The starting design is a 67-residue helical minibinder set against a C-type cytochrome from Bryobacterales.

Target sequence: MRTSAIILTLAVSSYAFGAGDAAKGKDIYLKKCKSCHAEDGAGTPAMQKKYADKWKALGGKEVQAMNDAAITKAIEAVTNHKALLKTTPAAELGDIIAHIRTLKK

Starting binder: PDAFEEFLAIFEMYRELILDPGFTREDKEEFFSALLARYEEYRRGMTPEQVREAERMMRELYRRALG

Predicted structure:
Amino acid sequence: MRTSAIILTLAVSSYAFGAGDAAKGKDIYLKKCKSCHAEDGAGTPAMQKKYADKWKALGGKEVQAMNDAAITKAIEAVTNHKALLKTTPAAELGDIIAHIRTLKK
Amino acid sequence: PDAFEEFLAIFEMYRELILDPGFTREDKEEFFSALLARYEEYRRGMTPEQVREAERMMRELYRRALG
Repeated sequence: MRTSAIILTLAVSSYAFGAGDAAKGKDIYLKKCKSCHAEDGAGTPAMQKKYADKWKALGGKEVQAMNDAAITKAIEAVTNHKALLKTTPAAELGDIIAHIRTLKK
Repeated sequence: PDAFEEFLAIFEMYRELILDPGFTREDKEEFFSALLARYEEYRRGMTPEQVREAERMMRELYRRALG
């Protein structure tokens, strides 16, 4: 009896229902992020060459250890994302982050 | 947003990269080539007027940065 209420509460809070849809995030990622980050999140050859050891693969342990709020702030802090973010509402950022989690190596 | 609006956001991002003096000419040519590839993906959802404007924008960027 007591476990049923706890399970429902955790389910509501655990997976951010509606906050991050990885399937939607993949579609958005391929349209808006793939050009620089590549399909697998490793970064295109041009970006890896330009930034070298400063480039952080999205599937790498540094990015994947960040919580969603930290990833959001990191995305917003990149000057090159400024124009793109004008057409990327918060719900879409949540979906993109859900997709980025699927890139974990 | 429609295909042209999505392209404009991508174009602004690449414009900042291509005009950044910290990148080499070779890097800027690679960025411009990637921009063209993205344009081809959006082009099908654009009106003829939007296509002309997008192509004008890309030609002007190329001339300014790589011409």

Every structure here is computed, and each swap's effect is inferred from a prediction rather than measured.

On the binder's first helix, E6 forms a salt bridge with target K32, while A9 rests on target T87, I10 on K32 and L84, E12 on A83, Y14 on S35 and L17 on M47. The binder's loop residue F23 lies against target K50. On its second helix, D27 pairs with target K49, F31 covers A46 and M47, and R38 leans on K31.

## Mutant 1: position 22

Problem: In the model, does G to Q at position 22 tighten or loosen the complex?

Solution: It loosens the modelled complex. The binder's loop residue G22 only grazes target K50, and the mutant cannot be placed reliably. Glycine may suit the turn, but the contacts do not establish a cause.

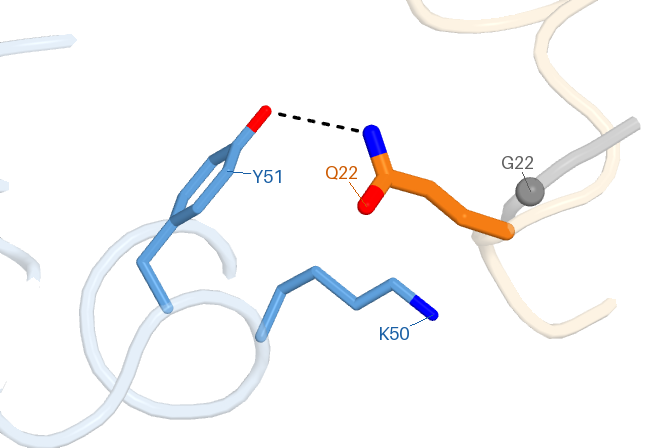
G to Q at position 22 beside target K50 and Y51, with the old side chain gray, the new one orange and target residues blue. The close-ups each come from a single predicted structure, whose polar contacts are dashed; the text counts only contacts that most of the models share.

## Mutant 2: position 16

Problem: Identify the impact of E to Q at position 16 on predicted binding strength.

Solution: Predicted strength is essentially unaffected. Both side chains brush target T79 and N80 from the first helix, so the negative charge seems dispensable. Binder E6 gains a hydrogen bond to target T87, without evident benefit.

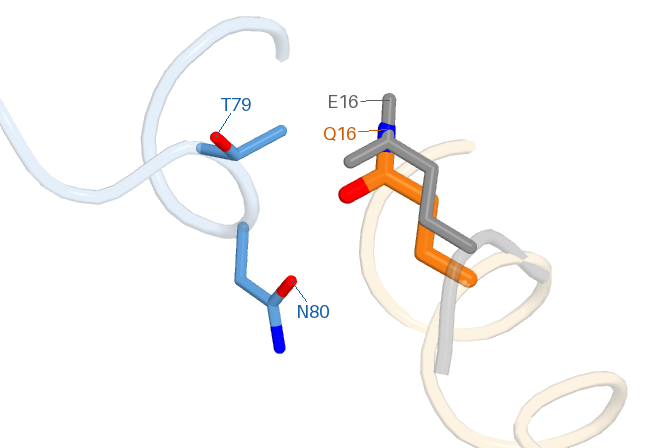
E to Q at position 16, with target T79 and N80.

## Mutant 3: position 16

Problem: Does E to S at position 16 gain or lose predicted affinity?

Solution: Neither, to any clear degree. Serine is much shorter than glutamate, suggesting that the light touch on target T79 and N80 matters little, although this mutant's placement is uncertain.

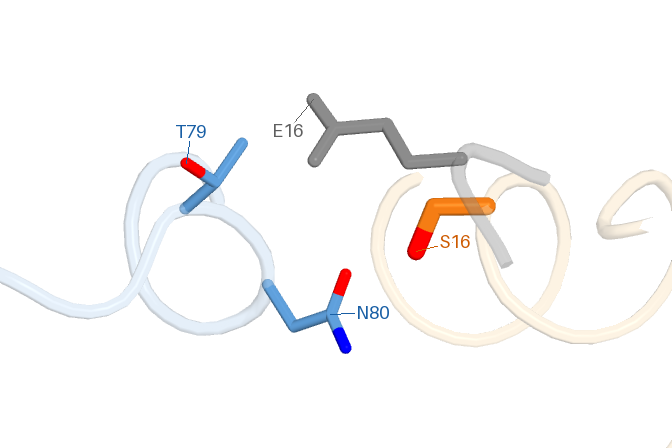
E to S at position 16, with target T79 and N80.

## Mutant 4: positions 6 and 22

Problem: Do E to Q at position 6 and G to Y at position 22 make the binder stick better in the model?

Solution: No, predicted binding stays roughly where it was. Glutamine cannot keep binder E6's salt bridge to target K32, and tyrosine adds bulk near target K50. With no dependable pose, the effects cannot be separated, but glycine is not clearly essential at 22.

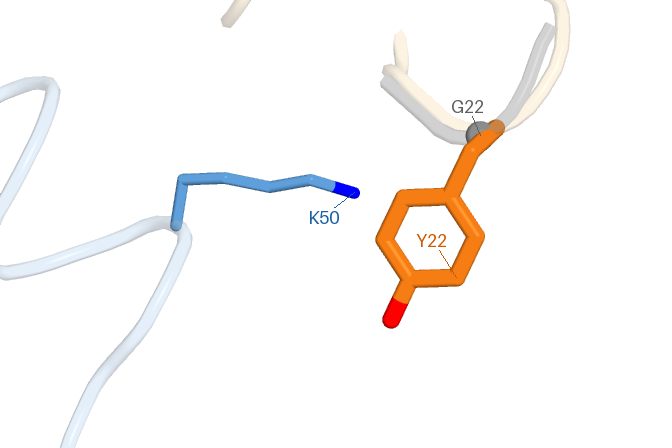
G to Y at position 22, laid onto the earlier design's pose, with target K50.

## Mutant 5: position 14

Problem: What does Y to P at position 14 do to predicted affinity?

Solution: It reduces predicted affinity. Binder Y14 lies against target S35, whereas the mutant has no trustworthy placement. Proline removes the aromatic ring and lacks the backbone NH that a helix relies on, so both contact and shape probably suffer.

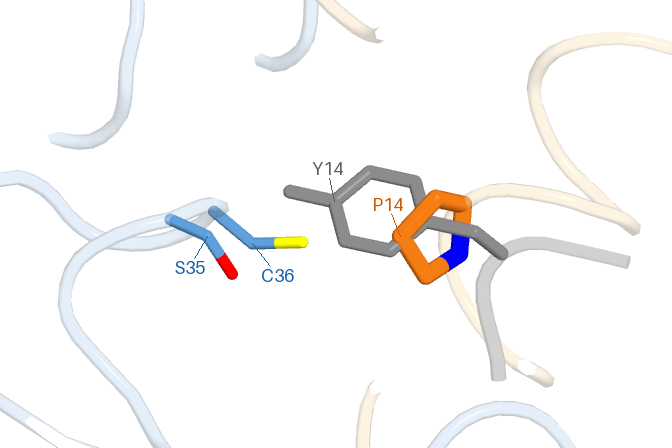
Y to P at position 14, with target S35 and C36.

## Mutant 6: position 9

Problem: Does A to M at position 9 tighten or loosen the computed complex?

Solution: The computed complex loosens. Binder A9 sets its methyl group against target T87, and with methionine the pose becomes uncertain. A long side chain may not fit where the first helix approaches the target so closely.

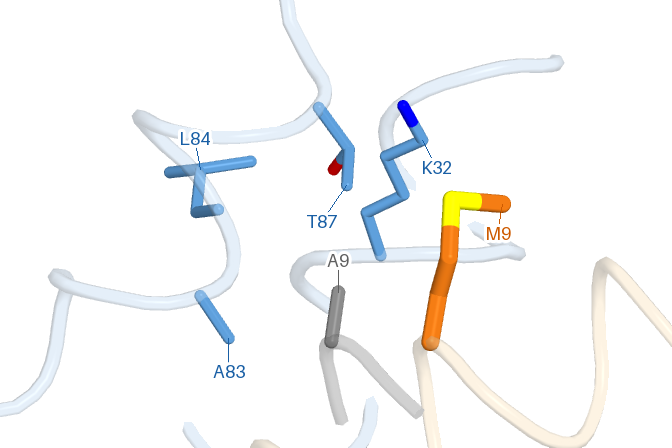
A to M at position 9, with target K32, A83, L84 and T87.

## Mutant 7: positions 13 and 30

Problem: How do M to N at position 13 and E to F at position 30 affect predicted binding strength?

Solution: Predicted strength decreases. Binder M13 skims target N80, A83 and L84, while E30, on the second helix, has no consistent partner. Shorter, polar asparagine may suit that partly hydrophobic patch poorly, but the pose is unreliable and either swap could be responsible.

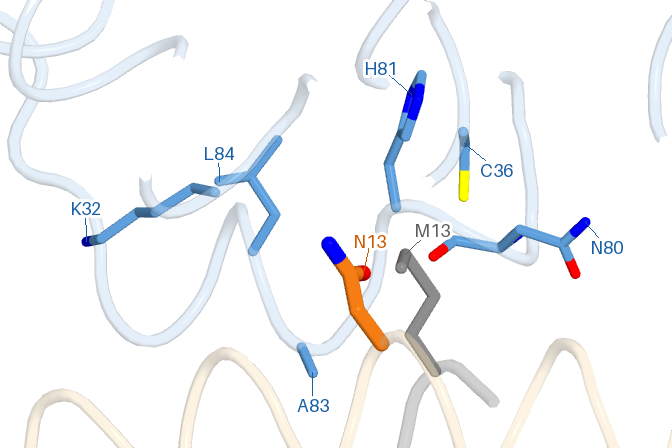
M to N at position 13, with target K32, C36, N80, H81, A83 and L84.

## Mutant 8: positions 9 and 10

Problem: With A to L at position 9 and I to S at position 10, is predicted affinity gained or lost?

Solution: Predicted affinity is lost. Originally, binder A9 meets target T87 and I10 meets target K32 and L84; the mutant settles into no convincing pose. Leucine could crowd position 9, as methionine may, but this pair alone cannot assign blame.

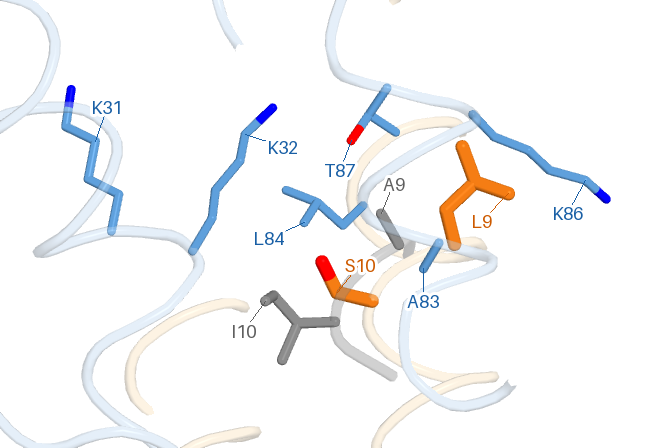
A to L at position 9 and I to S at position 10, with target K31, K32, A83, L84, K86 and T87.

## Mutant 9: position 16

Problem: Does E to D at position 16 improve binding in the model?

Solution: No, modelled binding hardly moves. Aspartate keeps the charge but loses the faint contact with target T79 and N80. Glutamine, serine and aspartate all appear tolerated here, and the starting design remains the best so far.

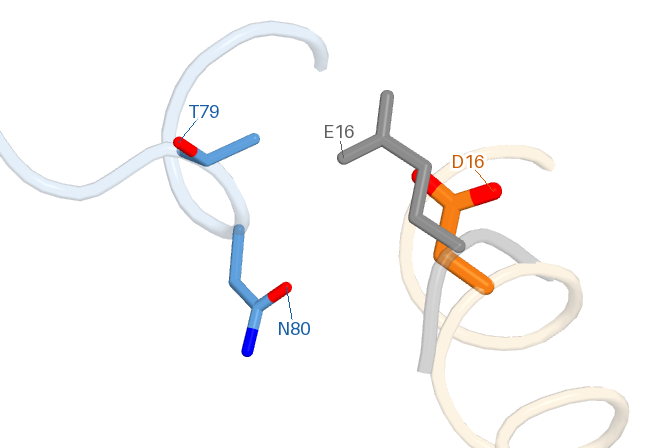
E to D at position 16, with target T79 and N80.

## Mutant 10: position 10

Problem: What does I to S at position 10, on its own, do to predicted affinity?

Solution: It raises predicted affinity greatly, making this the best design so far. Isoleucine presses on target K32 and L84, whereas serine only grazes L84. Binder E6 gains a hydrogen bond to target T87, though that bond brings no benefit in mutant 2. Perhaps isoleucine's branched, wholly nonpolar side chain sits awkwardly beside the lysine. The result also points to leucine at 9 as the liability in mutant 8.

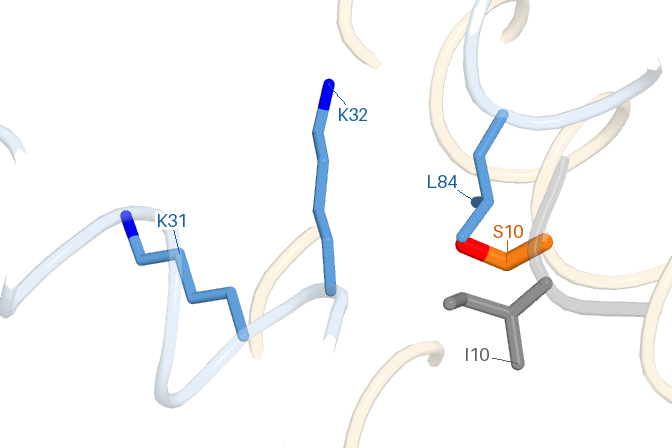
I to S at position 10, with target K31, K32 and L84.

## Mutant 11: position 14

Problem: With S10 carried forward, does Y to H at position 14 tighten or loosen the modelled complex?

Solution: It tightens the modelled complex, and H14 is kept. In this background, both rings rest on target S35 and hydrogen-bond to it, while the swap shifts binder A9 from target T87 to L84. The smaller ring may let the helix seat better without giving up its polar partner.

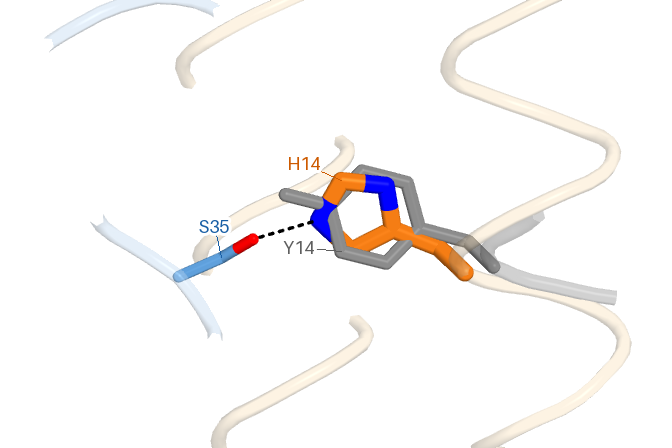
Y to H at position 14, with target S35.

## Mutant 12: position 13

Problem: Identify the effect of M to R at position 13 on predicted binding strength.

Solution: Predicted strength falls. Binder M13 now packs against target L84. Arginine keeps that contact and also reaches target K32, while binder A9 slides from L84 to A83. The added contact brings two positive charges together, which plausibly explains the cost. Like mutant 7, this is consistent with a preference for a hydrophobic side chain here.

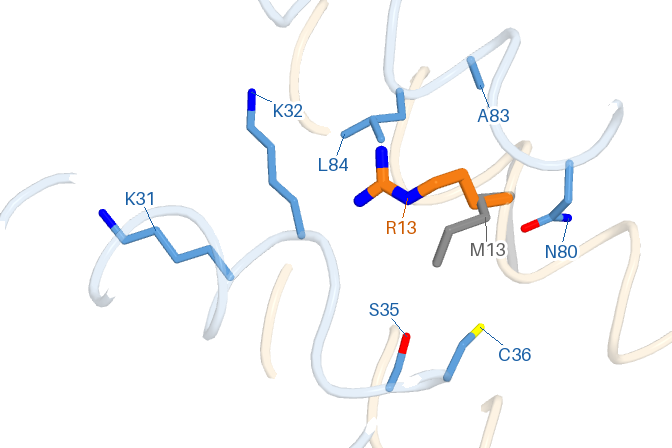
M to R at position 13, with target K31, K32, S35, C36, N80, A83 and L84.

## Mutant 13: positions 6 and 10

Problem: Do E to H at position 6 and S to Y at position 10 gain or lose predicted affinity against the best design so far?

Solution: They gain predicted affinity, and both are carried forward. Binder H6 only brushes target K32 and T87, giving up glutamate's salt bridge and hydrogen bond. Where S10 grazes target L84, Y10 lightly meets K31, K32 and S35.

Elsewhere, binder M13 gains a backbone hydrogen bond with target N80, and R38 bonds to the backbone of target K31. Binder A9 and L17 lose their packing on target L84 and M47, respectively. The gain may come from this resettling, and neither swap can be credited alone. Evidently, position 10 need not be small.

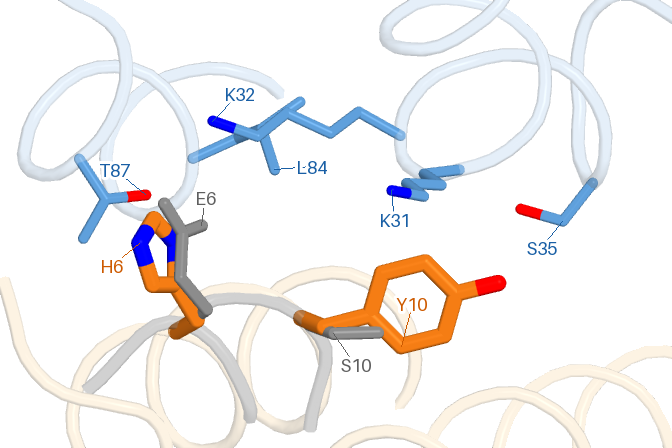
E to H at position 6 and S to Y at position 10, with target K31, K32, S35, L84 and T87.

## Mutant 14: positions 27 and 60

Problem: Do D to E at position 27 and E to D at position 60 make the modelled binder stick better?

Solution: No, predicted binding stays about level, and neither swap is kept. Either acid at binder position 27 rests on target A46 and forms a salt bridge with K49, so charge seems to matter more than length. Position 60, on the third helix, has no lasting target contact in either form.

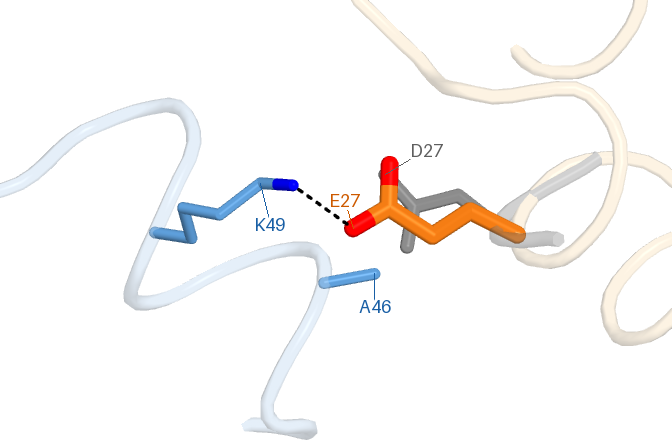
D to E at position 27, with target A46 and K49.

## Mutant 15: position 41

Problem: What does E to D at position 41 do to predicted affinity?

Solution: It leaves predicted affinity much the same, and E41 stays. Neither acid makes a steady contact from this spot on the second helix. Binder L17 regains its packing on target M47, to no clear advantage.

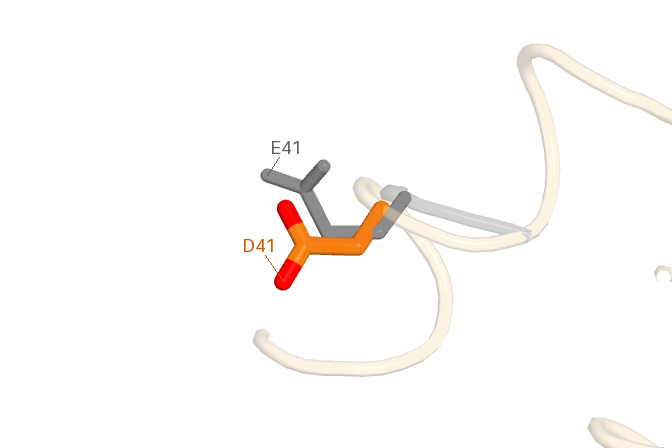
E to D at position 41, with no target residue near enough to draw.

## Mutant 16: position 10

Problem: In the model, does Y to Q at position 10 tighten or loosen the complex?

Solution: It loosens the modelled complex. Both side chains lightly touch target K31 and K32, but glutamine grazes L84 instead of S35. Tyrosine's flat ring may lie better along the lysine chains, though such faint contacts do not settle the matter.

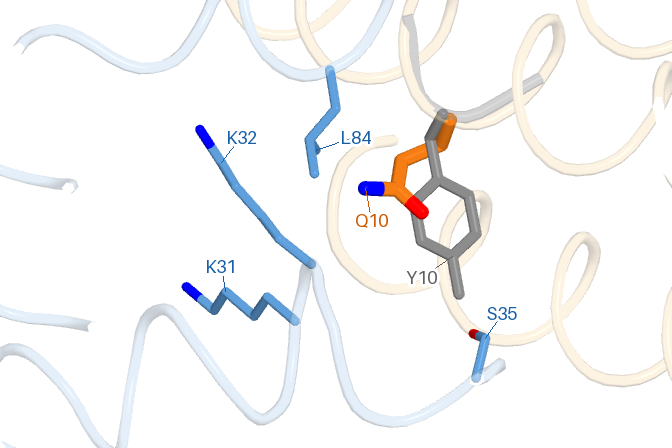
Y to Q at position 10, with target K31, K32, S35 and L84.

## What the target wants

The best design overall is mutant 13, which differs from the start by H6, Y10 and H14. Its predicted binding is far stronger, and its interface is modelled with confidence.

Final binder: PDAFEHFLAYFEMHRELILDPGFTREDKEEFFSALLARYEEYRRGMTPEQVREAERMMRELYRRALG

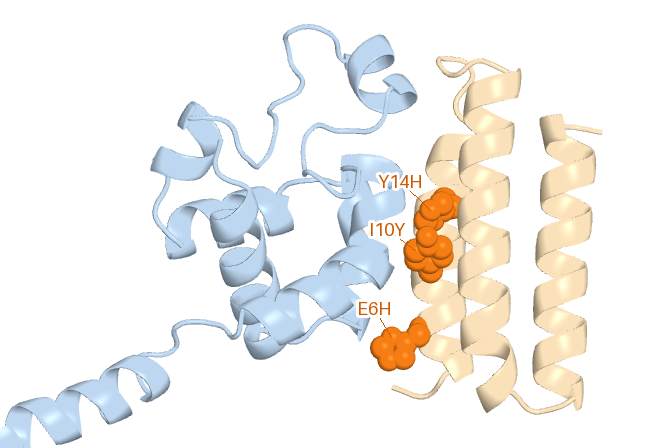
The final complex, with the target pale blue, the binder pale orange and side chains that differ from the start as orange spheres.

On the binder's first helix, the predictions favor a small residue at 9, hydrophobic methionine at 13 against target L84, and a compact, hydrogen-bonding ring at 14 for target S35. At 10, serine does much better than isoleucine, and alongside H6, tyrosine does better than glutamine, so size alone is no guide. The salt bridge from position 6 appears dispensable. Binder E16 hydrogen-bonds to target N80 in the final model, although that position tolerates swaps in the starting design.

Further along, the modelled interface uses acids at binder positions 20 and 27 for target K50 and K49, aromatic F23 and F31 over the patch around target M47, and R38 against target K31. Binder P1 and E12 add packing on target T87 and A83. Of these positions, only 27 is varied, and either acid serves.

The predictions argue against bulk at 9, isoleucine at 10, a positive charge at 13 beside target K32, proline at 14 and glutamine at 22.